A surface that mixes acidic side chains with exposed aromatic rings sets a binder two tasks at once. Carboxylates need water or a polar partner, while rings favor nonpolar cover, and here the two kinds sit side by side. The target is a DUF1033 family protein, and the binder is a nanobody.

Target sequence: MYRVVTMYGTDEPWWFFDGWKEDIVSVDEFDDFYKALKYYKKEWFEMAENYKEFTSKSGLQTAFWKNGDEEWCEDCVGYLQRYHSIALLEDWHAIPLEKKRSGYSKKSGELPERFCSMKTEN

Starting nanobody: EVQLVESGGGLVQPGGSLTLSCAASGFTFGPVPMAWYRQAPGKKRELVAGVSIKGRTLYMDSVKGRFTISRDNAKNSVYLQMNSLRAEDTAVYYCAAYVSGSDIEEYWGQGTLVTVSS

Backbone model:
Amino acid sequence: MYRVVTMYGTDEPWWFFDGWKEDIVSVDEFDDFYKALKYYKKEWFEMAENYKEFTSKSGLQTAFWKNGDEEWCEDCVGYLQRYHSIALLEDWHAIPLEKKRSGYSKKSGELPERFCSMKTEN
Amino acid sequence: EVQLVESGGGLVQPGGSLTLSCAASGFTFGPVPMAWYRQAPGKKRELVAGVSIKGRTLYMDSVKGRFTISRDNAKNSVYLQMNSLRAEDTAVYYCAAYVSGSDIEEYWGQGTLVTVSS
Repeated sequence: MYRVVTMYGTDEPWWFFDGWKEDIVSVDEFDDFYKALKYYKKEWFEMAENYKEFTSKSGLQTAFWKNGDEEWCEDCVGYLQRYHSIALLEDWHAIPLEKKRSGYSKKSGELPERFCSMKTEN
Repeated sequence: EVQLVESGGGLVQPGGSLTLSCAASGFTFGPVPMAWYRQAPGKKRELVAGVSIKGRTLYMDSVKGRFTISRDNAKNSVYLQMNSLRAEDTAVYYCAAYVSGSDIEEYWGQGTLVTVSS
């Protein structure tokens, strides 16, 4: 089962912190990966028409945002960026390594990515 | 200057417990996701646990139910409570911060050694 989910919240779609499903806005299910991928691309381009800032990952997860779409966090004593996100999932999990697509790895503008992968320093 | 200082490592018997602490400075702590990683000799560094800006958590499968990550924004600190320790948990544990807004997106501390041995 493949799922294309859309999300809205203050966490990017690749973390999968506990309770992450609370951020889900919509779920579309597919029995075929390429049908799911076609749908993911369609939703991606529709989102890109509305939001110019994004980070897209090879794992078929993208966070879109507008600068200034923020919420106050009392515990953080600060403003948190909100993200409109899209992810293609296999059985509610990130897709496996062999399905990752390097051509989908890209980001907009100059806004730094928080971190897209775990990397060991030399 | 971003600084992360880990503490609380040591030698412990299997089944024992330790609490690791990470004190952060040089950045606004609250809106920054934090994580613990570990590296055993001859192995790649691996994610152990993460805590989001709103307190949501994640854990690697092998530590679920034994380890608890938490954060205290008033003290600019993140903690890892490790229970039911096993020899396979022996590693240097690193605190990590994911700071945005500059070329500096990822910071690591110097690490604290945890040895689980009978």

All structures and binding outcomes here are computed, not measured. Numbering runs sequentially along each chain and follows no antibody scheme.

At the start, the binder's CDR2 loop makes most of the contacts, including S52 against target F17 and I53 against target L80. Each round makes changes to the parent sequence, meaning the best design so far.

Problem: What happens when round 1 changes T to I at position 57 and L to Y at position 58, both in CDR2?

Solution: The variant is predicted to bind more weakly, so the parent sequence stays. Binder T57 hydrogen-bonds through its backbone to target D18, and binder L58 rests on target F17. The variant cannot be placed reliably on the target, which leaves the responsible change unknown.

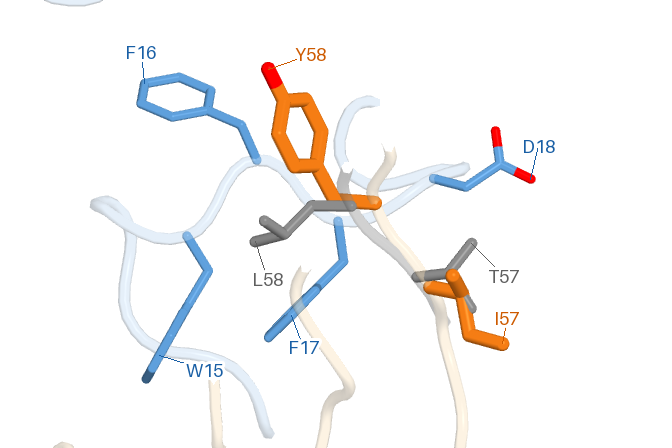
T to I at position 57 and L to Y at position 58 near target W15, F16, F17 and D18, with old side chains gray, new ones orange and target residues blue. The close-ups each come from a single predicted structure, whose polar contacts are dashed; the description keeps to bonds found in a majority of the models.

Problem: Round 2 tries G to H at position 55 in CDR2 and Y to H at position 98 in CDR3. How do the histidines fare?

Solution: This design is predicted to bind more tightly and becomes the parent sequence. Binder G55 had no stable contact, but H55 hydrogen-bonds to target D75. As the pose shifts, the binder's framework residue N73 also gains a hydrogen bond to D75. Binder H98 lies against target W15, as the tyrosine did. Better polar pairing around D75 is a plausible cause, though neither change is tested alone.

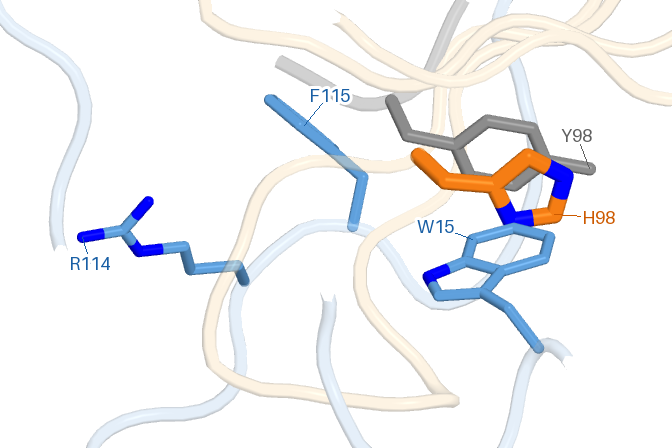
Y to H at position 98, with target W15, R114 and F115.

Problem: What follows in round 3 from two conservative CDR3 changes, D to E at position 103 and Y to F at position 107?

Solution: Predicted binding is about the same, and the parent sequence is kept. Binder D103 formed a salt bridge with target K57, and binder Y107 touched target F115. Neither replacement holds a contact in the shifted pose, suggesting that those interactions contribute little.

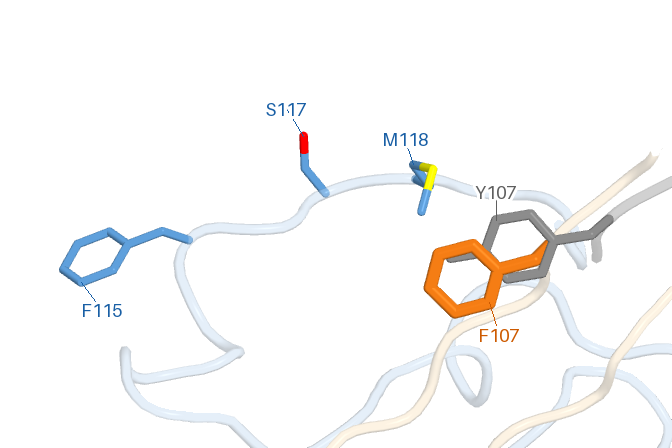
Y to F at position 107, with target F115, S117 and M118.

Problem: How does CDR2 respond in round 4 to K to R at position 54 and L to N at position 58?

Solution: The nanobody is predicted to bind more weakly, and both changes are dropped. Binder R54 keeps lysine's salt bridge to target E71 and hydrogen-bonds to target T10, but gives up packing against L80. Binder N58 trades leucine's packing on target W15 for a hydrogen bond to its backbone, while touching F16 and F17. The pose moves, bringing binder I53 onto target C76 but breaking the hydrogen bonds from binder H55 and N73 to target D75. Those losses may outweigh the gains.

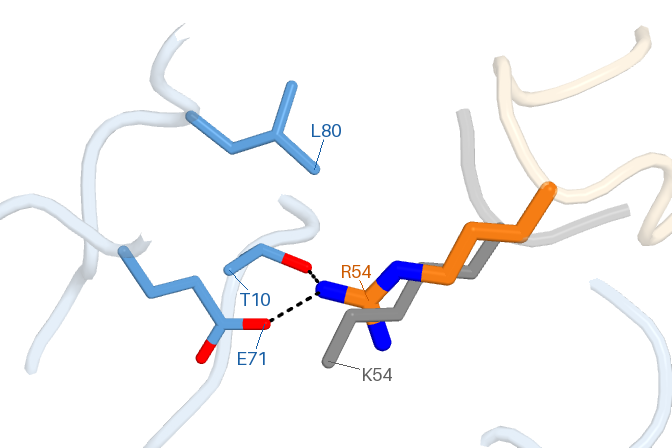
K to R at position 54, with target T10, E71 and L80.

Problem: Round 5 pairs R to D at position 56 in CDR2 with H to Y at position 98. What results?

Solution: The pair is predicted to bind far more weakly and is discarded. Binder R56 forms salt bridges with target D11, E22 and D23 and leans on F17, while binder H98 touches target W15. No dependable pose emerges for the variant. Since tyrosine at 98 was compatible with the starting interface, the likelier culprit is aspartate, a negative charge facing an acidic cluster.

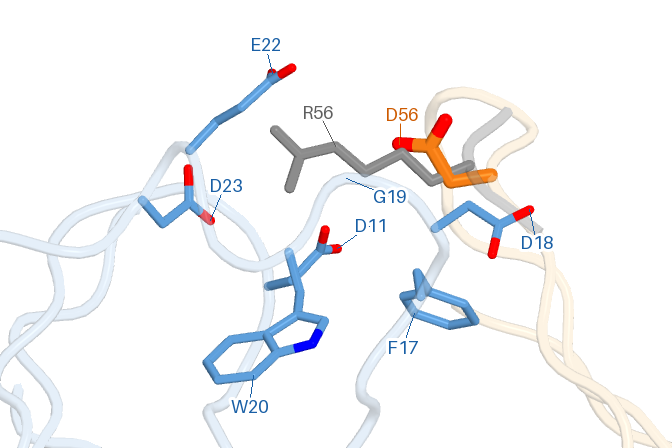
R to D at position 56, with target D11, F17, E22 and D23.

Problem: What do V to W at position 51 and R to Y at position 56 do to CDR2 in round 6?

Solution: Predicted binding is far weaker, so neither is kept. Binder V51 only grazed target F17, and the variant's placement is uncertain. Tyrosine could in principle cover a ring, but it lacks arginine's charge for the target's acids. The bulky tryptophan might also disturb the loop.

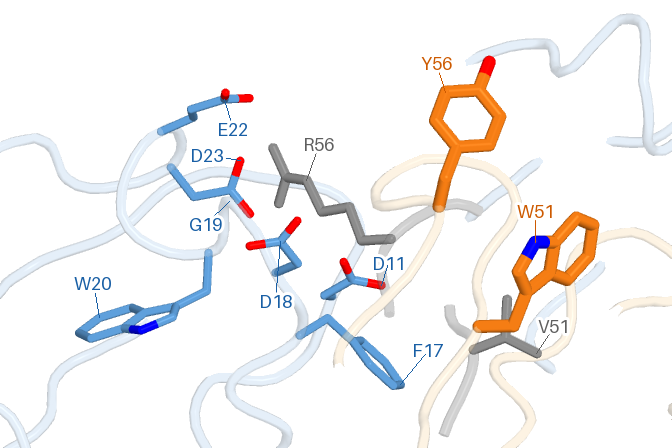
R to Y at position 56 and V to W at position 51, with target D11, F17, E22 and D23.

Problem: In round 7, what comes of R to T at position 56 plus S to A at position 100 in CDR3?

Solution: This variant is predicted to bind far more weakly, and the parent sequence stands. There is no trustworthy pose to inspect. Binder S100 only brushed target E12 and Y83, so suspicion falls on threonine, which is short, neutral and unable to replace arginine's salt bridges.

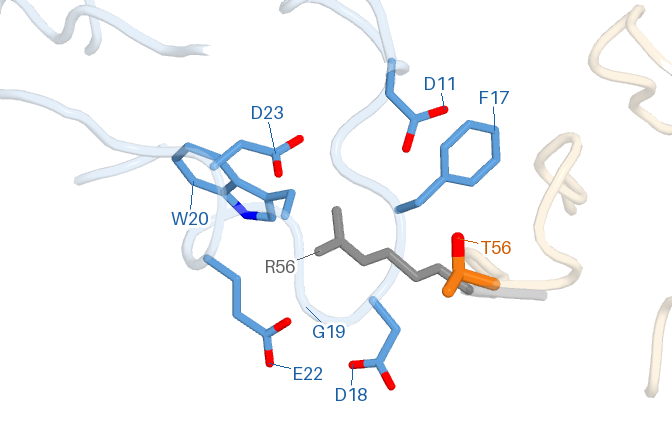
R to T at position 56, with target D11, F17, E22 and D23.

Problem: Round 8 combines L to Y at position 58 with I to L at position 104 in CDR3. Which way does it go?

Solution: The combination is predicted to bind more weakly and is set aside. Binder L58 touched both target W15 and F17, whereas Y58 touches only F17. Binder L104 loses isoleucine's faint contacts with target K107, F115 and C116. Leucine may fit against the two rings better than a larger, flat side chain does.

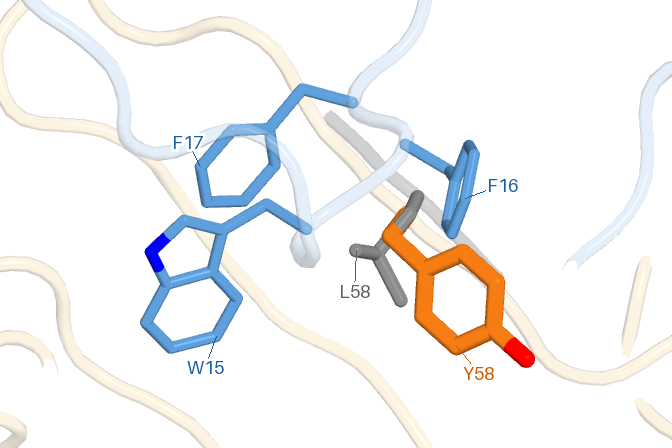
L to Y at position 58, with target W15, F16 and F17.

Problem: What is the effect in round 9 of R to S at position 56 and E to Y at position 105 in CDR3?

Solution: Weaker binding is predicted, and the parent sequence remains. In a shifted pose, binder S56 still touches target F17 and hydrogen-bonds to the backbone of D18, but the salt bridges are gone. Binder E105 had paired with target K107 and rested against R114, while Y105 finds no lasting partner. Lost charge pairing at either position could explain the result.

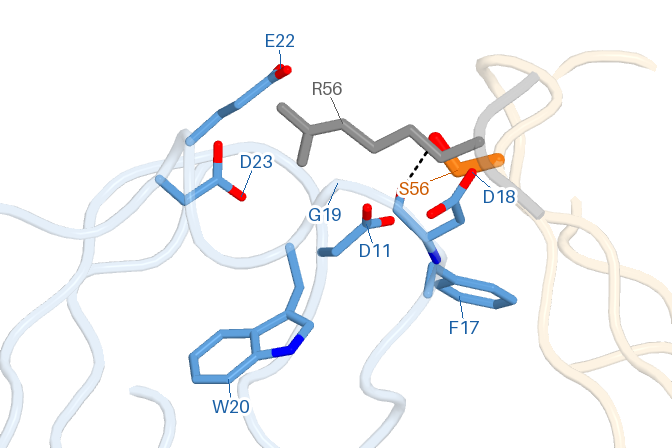
R to S at position 56, with target D11, F17, D18, E22 and D23.

Problem: Round 10 brings V to I at position 32 in CDR1 and L to T at position 58. How do they compare with the parent sequence?

Solution: The variant is predicted to bind about equally well and is not adopted. The pose shifts, and binder T58 keeps target F17 but loses W15. Binder I32 reaches target M118, where valine had no stable contact. The gain and loss may cancel, or both may be small.

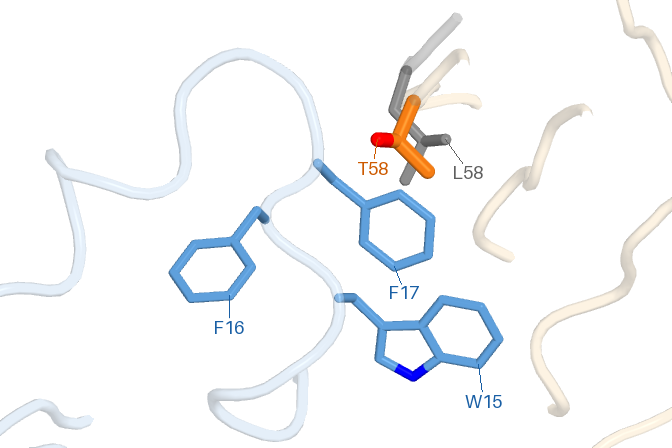
L to T at position 58, with target W15, F16 and F17.

Problem: What does round 11 yield with R to V at position 56 and S to A at position 100?

Solution: The design is predicted to bind far more weakly, so both changes go. Its pose is unresolved. Binder S100 had little contact to lose, whereas nonpolar valine offers nothing to the target carboxylates that arginine engaged, which is the more probable cause.

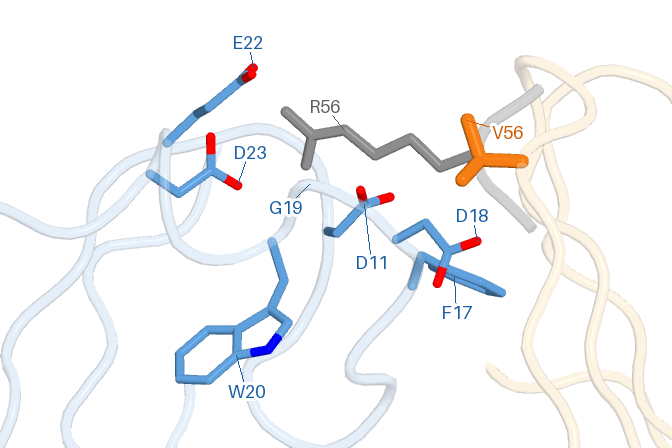
R to V at position 56, with target D11, F17, E22 and D23.

Problem: Round 12 joins R to V at position 56 with E to P at position 105. What happens in this pairing?

Solution: It is predicted to bind more weakly than the parent sequence, which stays. Binder V56 sits against target F17 and D18 without salt bridges, and binder P105 loses glutamate's contacts with target K107 and R114. The nanobody resettles: its P31 meets target C76, its G101 backbone hydrogen-bonds to target Y83, and its D103 meets target W14, while its K54 leaves target L80. The new contacts apparently do not make up for the missing charge pairs.

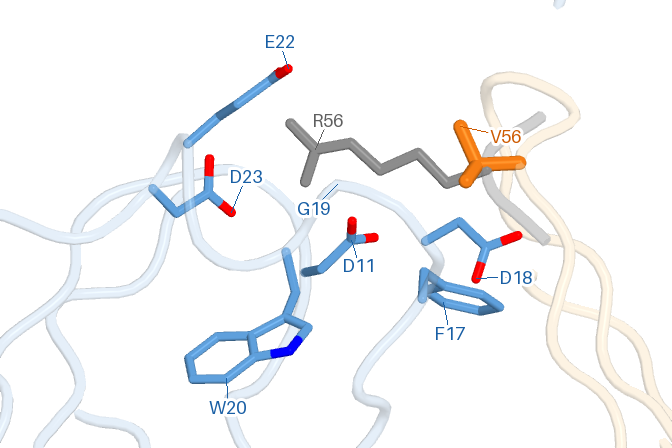
R to V at position 56, with target D11, F17, D18, E22 and D23.

Problem: In round 13, what follows from V to G at position 32 in CDR1 and G to S at position 101 in CDR3?

Solution: The variant is predicted to bind far more tightly and becomes the parent sequence. Direct contacts do not explain this. Neither V nor G at 32 holds the target, and binder S101 has no stable contact where G101 skimmed target E12 and K107. However, the pose shifts. Binder P33 now meets target F17, binder I53 meets target C76, and the backbone of binder T57 gains hydrogen bonding to target D18. One or both changes may reshape the loops so that other residues seat better.

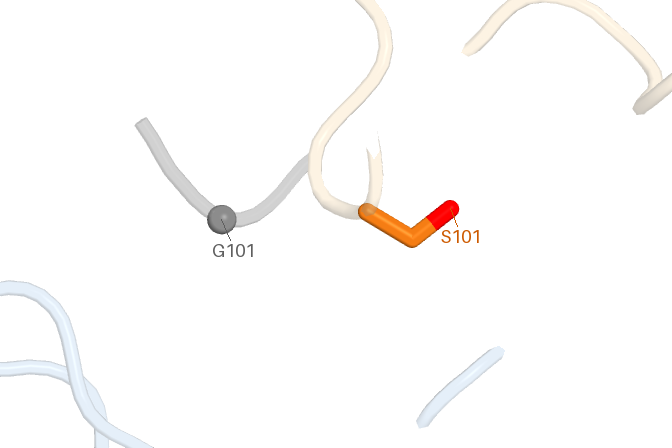
G to S at position 101, with the old binder laid onto the new pose and no target residue close enough to draw.

Problem: How does round 14 turn out, with L to F at position 58 and S to Y at position 100?

Solution: Much weaker binding is predicted, and the changes are dropped. Binder F58 retains target F17 but loses leucine's contact with W15. Binder Y100 only grazes target Y83, where serine grazed E12 too, and binder K54 gains contact with target T10. Losing W15 came at no net cost in round 10, so the bulk of either new ring may matter more.

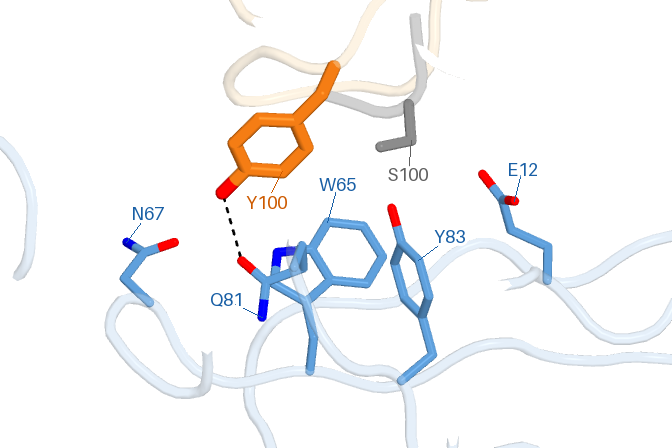
S to Y at position 100, with target E12, W65, N67, Q81 and Y83.

Problem: Round 15 tests G to V at position 32 alongside H to R at position 55. What is the outcome?

Solution: The result is predicted to bind more weakly, leaving the parent sequence in place. Binder R55 replaces histidine's hydrogen bond to target D75 with a salt bridge, and binder V32 brushes target R114. In the shifted pose, binder P33 leaves target F17 and binder I53 leaves target C76, while binder N73 swaps packing on target D75 for a bond to its backbone. Packing gained in round 13 thus disappears as valine returns, which hints that G32 matters, though R55 could also be responsible.

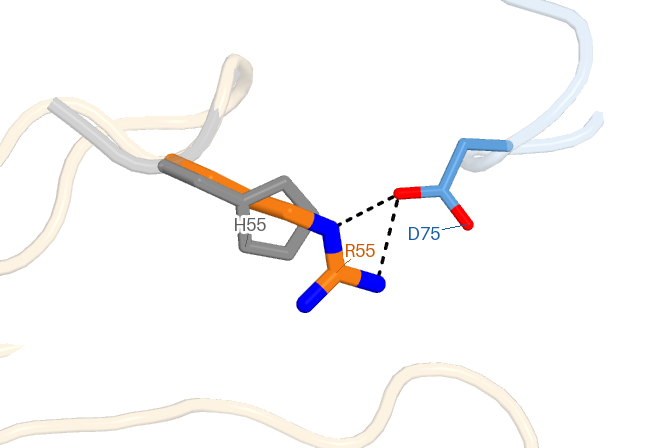
H to R at position 55, with target D75.

Problem: What do H to N at position 55 and T to W at position 57 produce in round 16?

Solution: This nanobody is predicted to bind more weakly and is not kept. Binder W57 preserves the backbone-to-backbone bond with target D18, but exchanges threonine's other hydrogen bonding there for packing. Binder N55 loses histidine's bond to target D75, and binder N73 lets go of D75 too, although binder K54 gains target T10. The loosened hold on D75 is a reasonable explanation, but the tryptophan may share the blame.

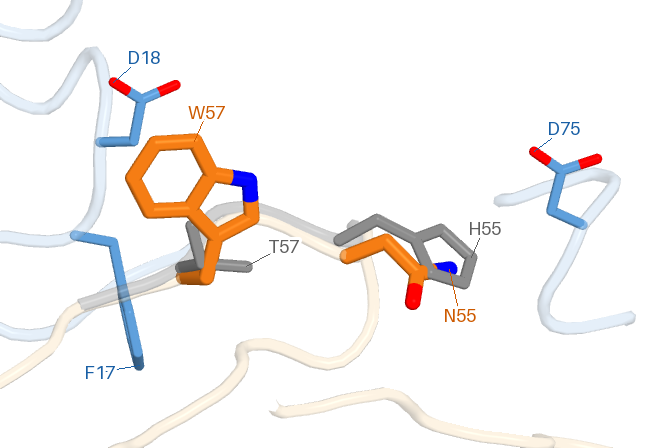
T to W at position 57 and H to N at position 55, with target F17, D18 and D75.

The best design comes from round 13 and is predicted to bind far more tightly than the start, with a confidently modelled interface. It carries V to G at position 32, G to H at position 55, Y to H at position 98 and G to S at position 101.

Final nanobody: EVQLVESGGGLVQPGGSLTLSCAASGFTFGPGPMAWYRQAPGKKRELVAGVSIKHRTLYMDSVKGRFTISRDNAKNSVYLQMNSLRAEDTAVYYCAAHVSSSDIEEYWGQGTLVTVSS

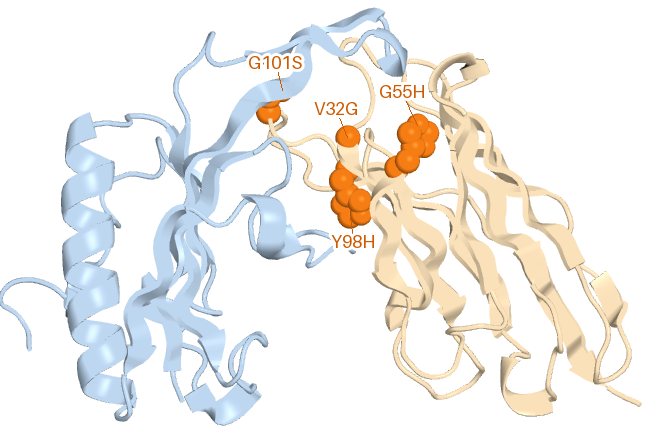
The final complex, with the target pale blue, the binder pale orange and side chains that differ from the start as orange spheres.

For this target, the predictions favor a binder whose CDR2 serves both the acids and the rings. The clearest preference is arginine at 56, long and positive enough to engage target D11, E22 and D23 while covering F17. Every variant replacing it is predicted to bind more weakly, though each carries a second change. The favored design also pairs binder K54 with target E71, offers hydrogen bonds from H55 and N73 to target D75, and holds target D18 through the backbone of T57.

For packing, the predictions favor moderately sized binder side chains: P33 and L58 on target W15 and F17, S52 on F17, H98 on W15, and I53 on C76 and L80. Binder G32 and S101 are favored as a pair, apparently through their effect on the pose. The changes to avoid are neutral or acidic residues at 56, probably aromatic rings at 58, and those that cost the hydrogen bonds to target D75.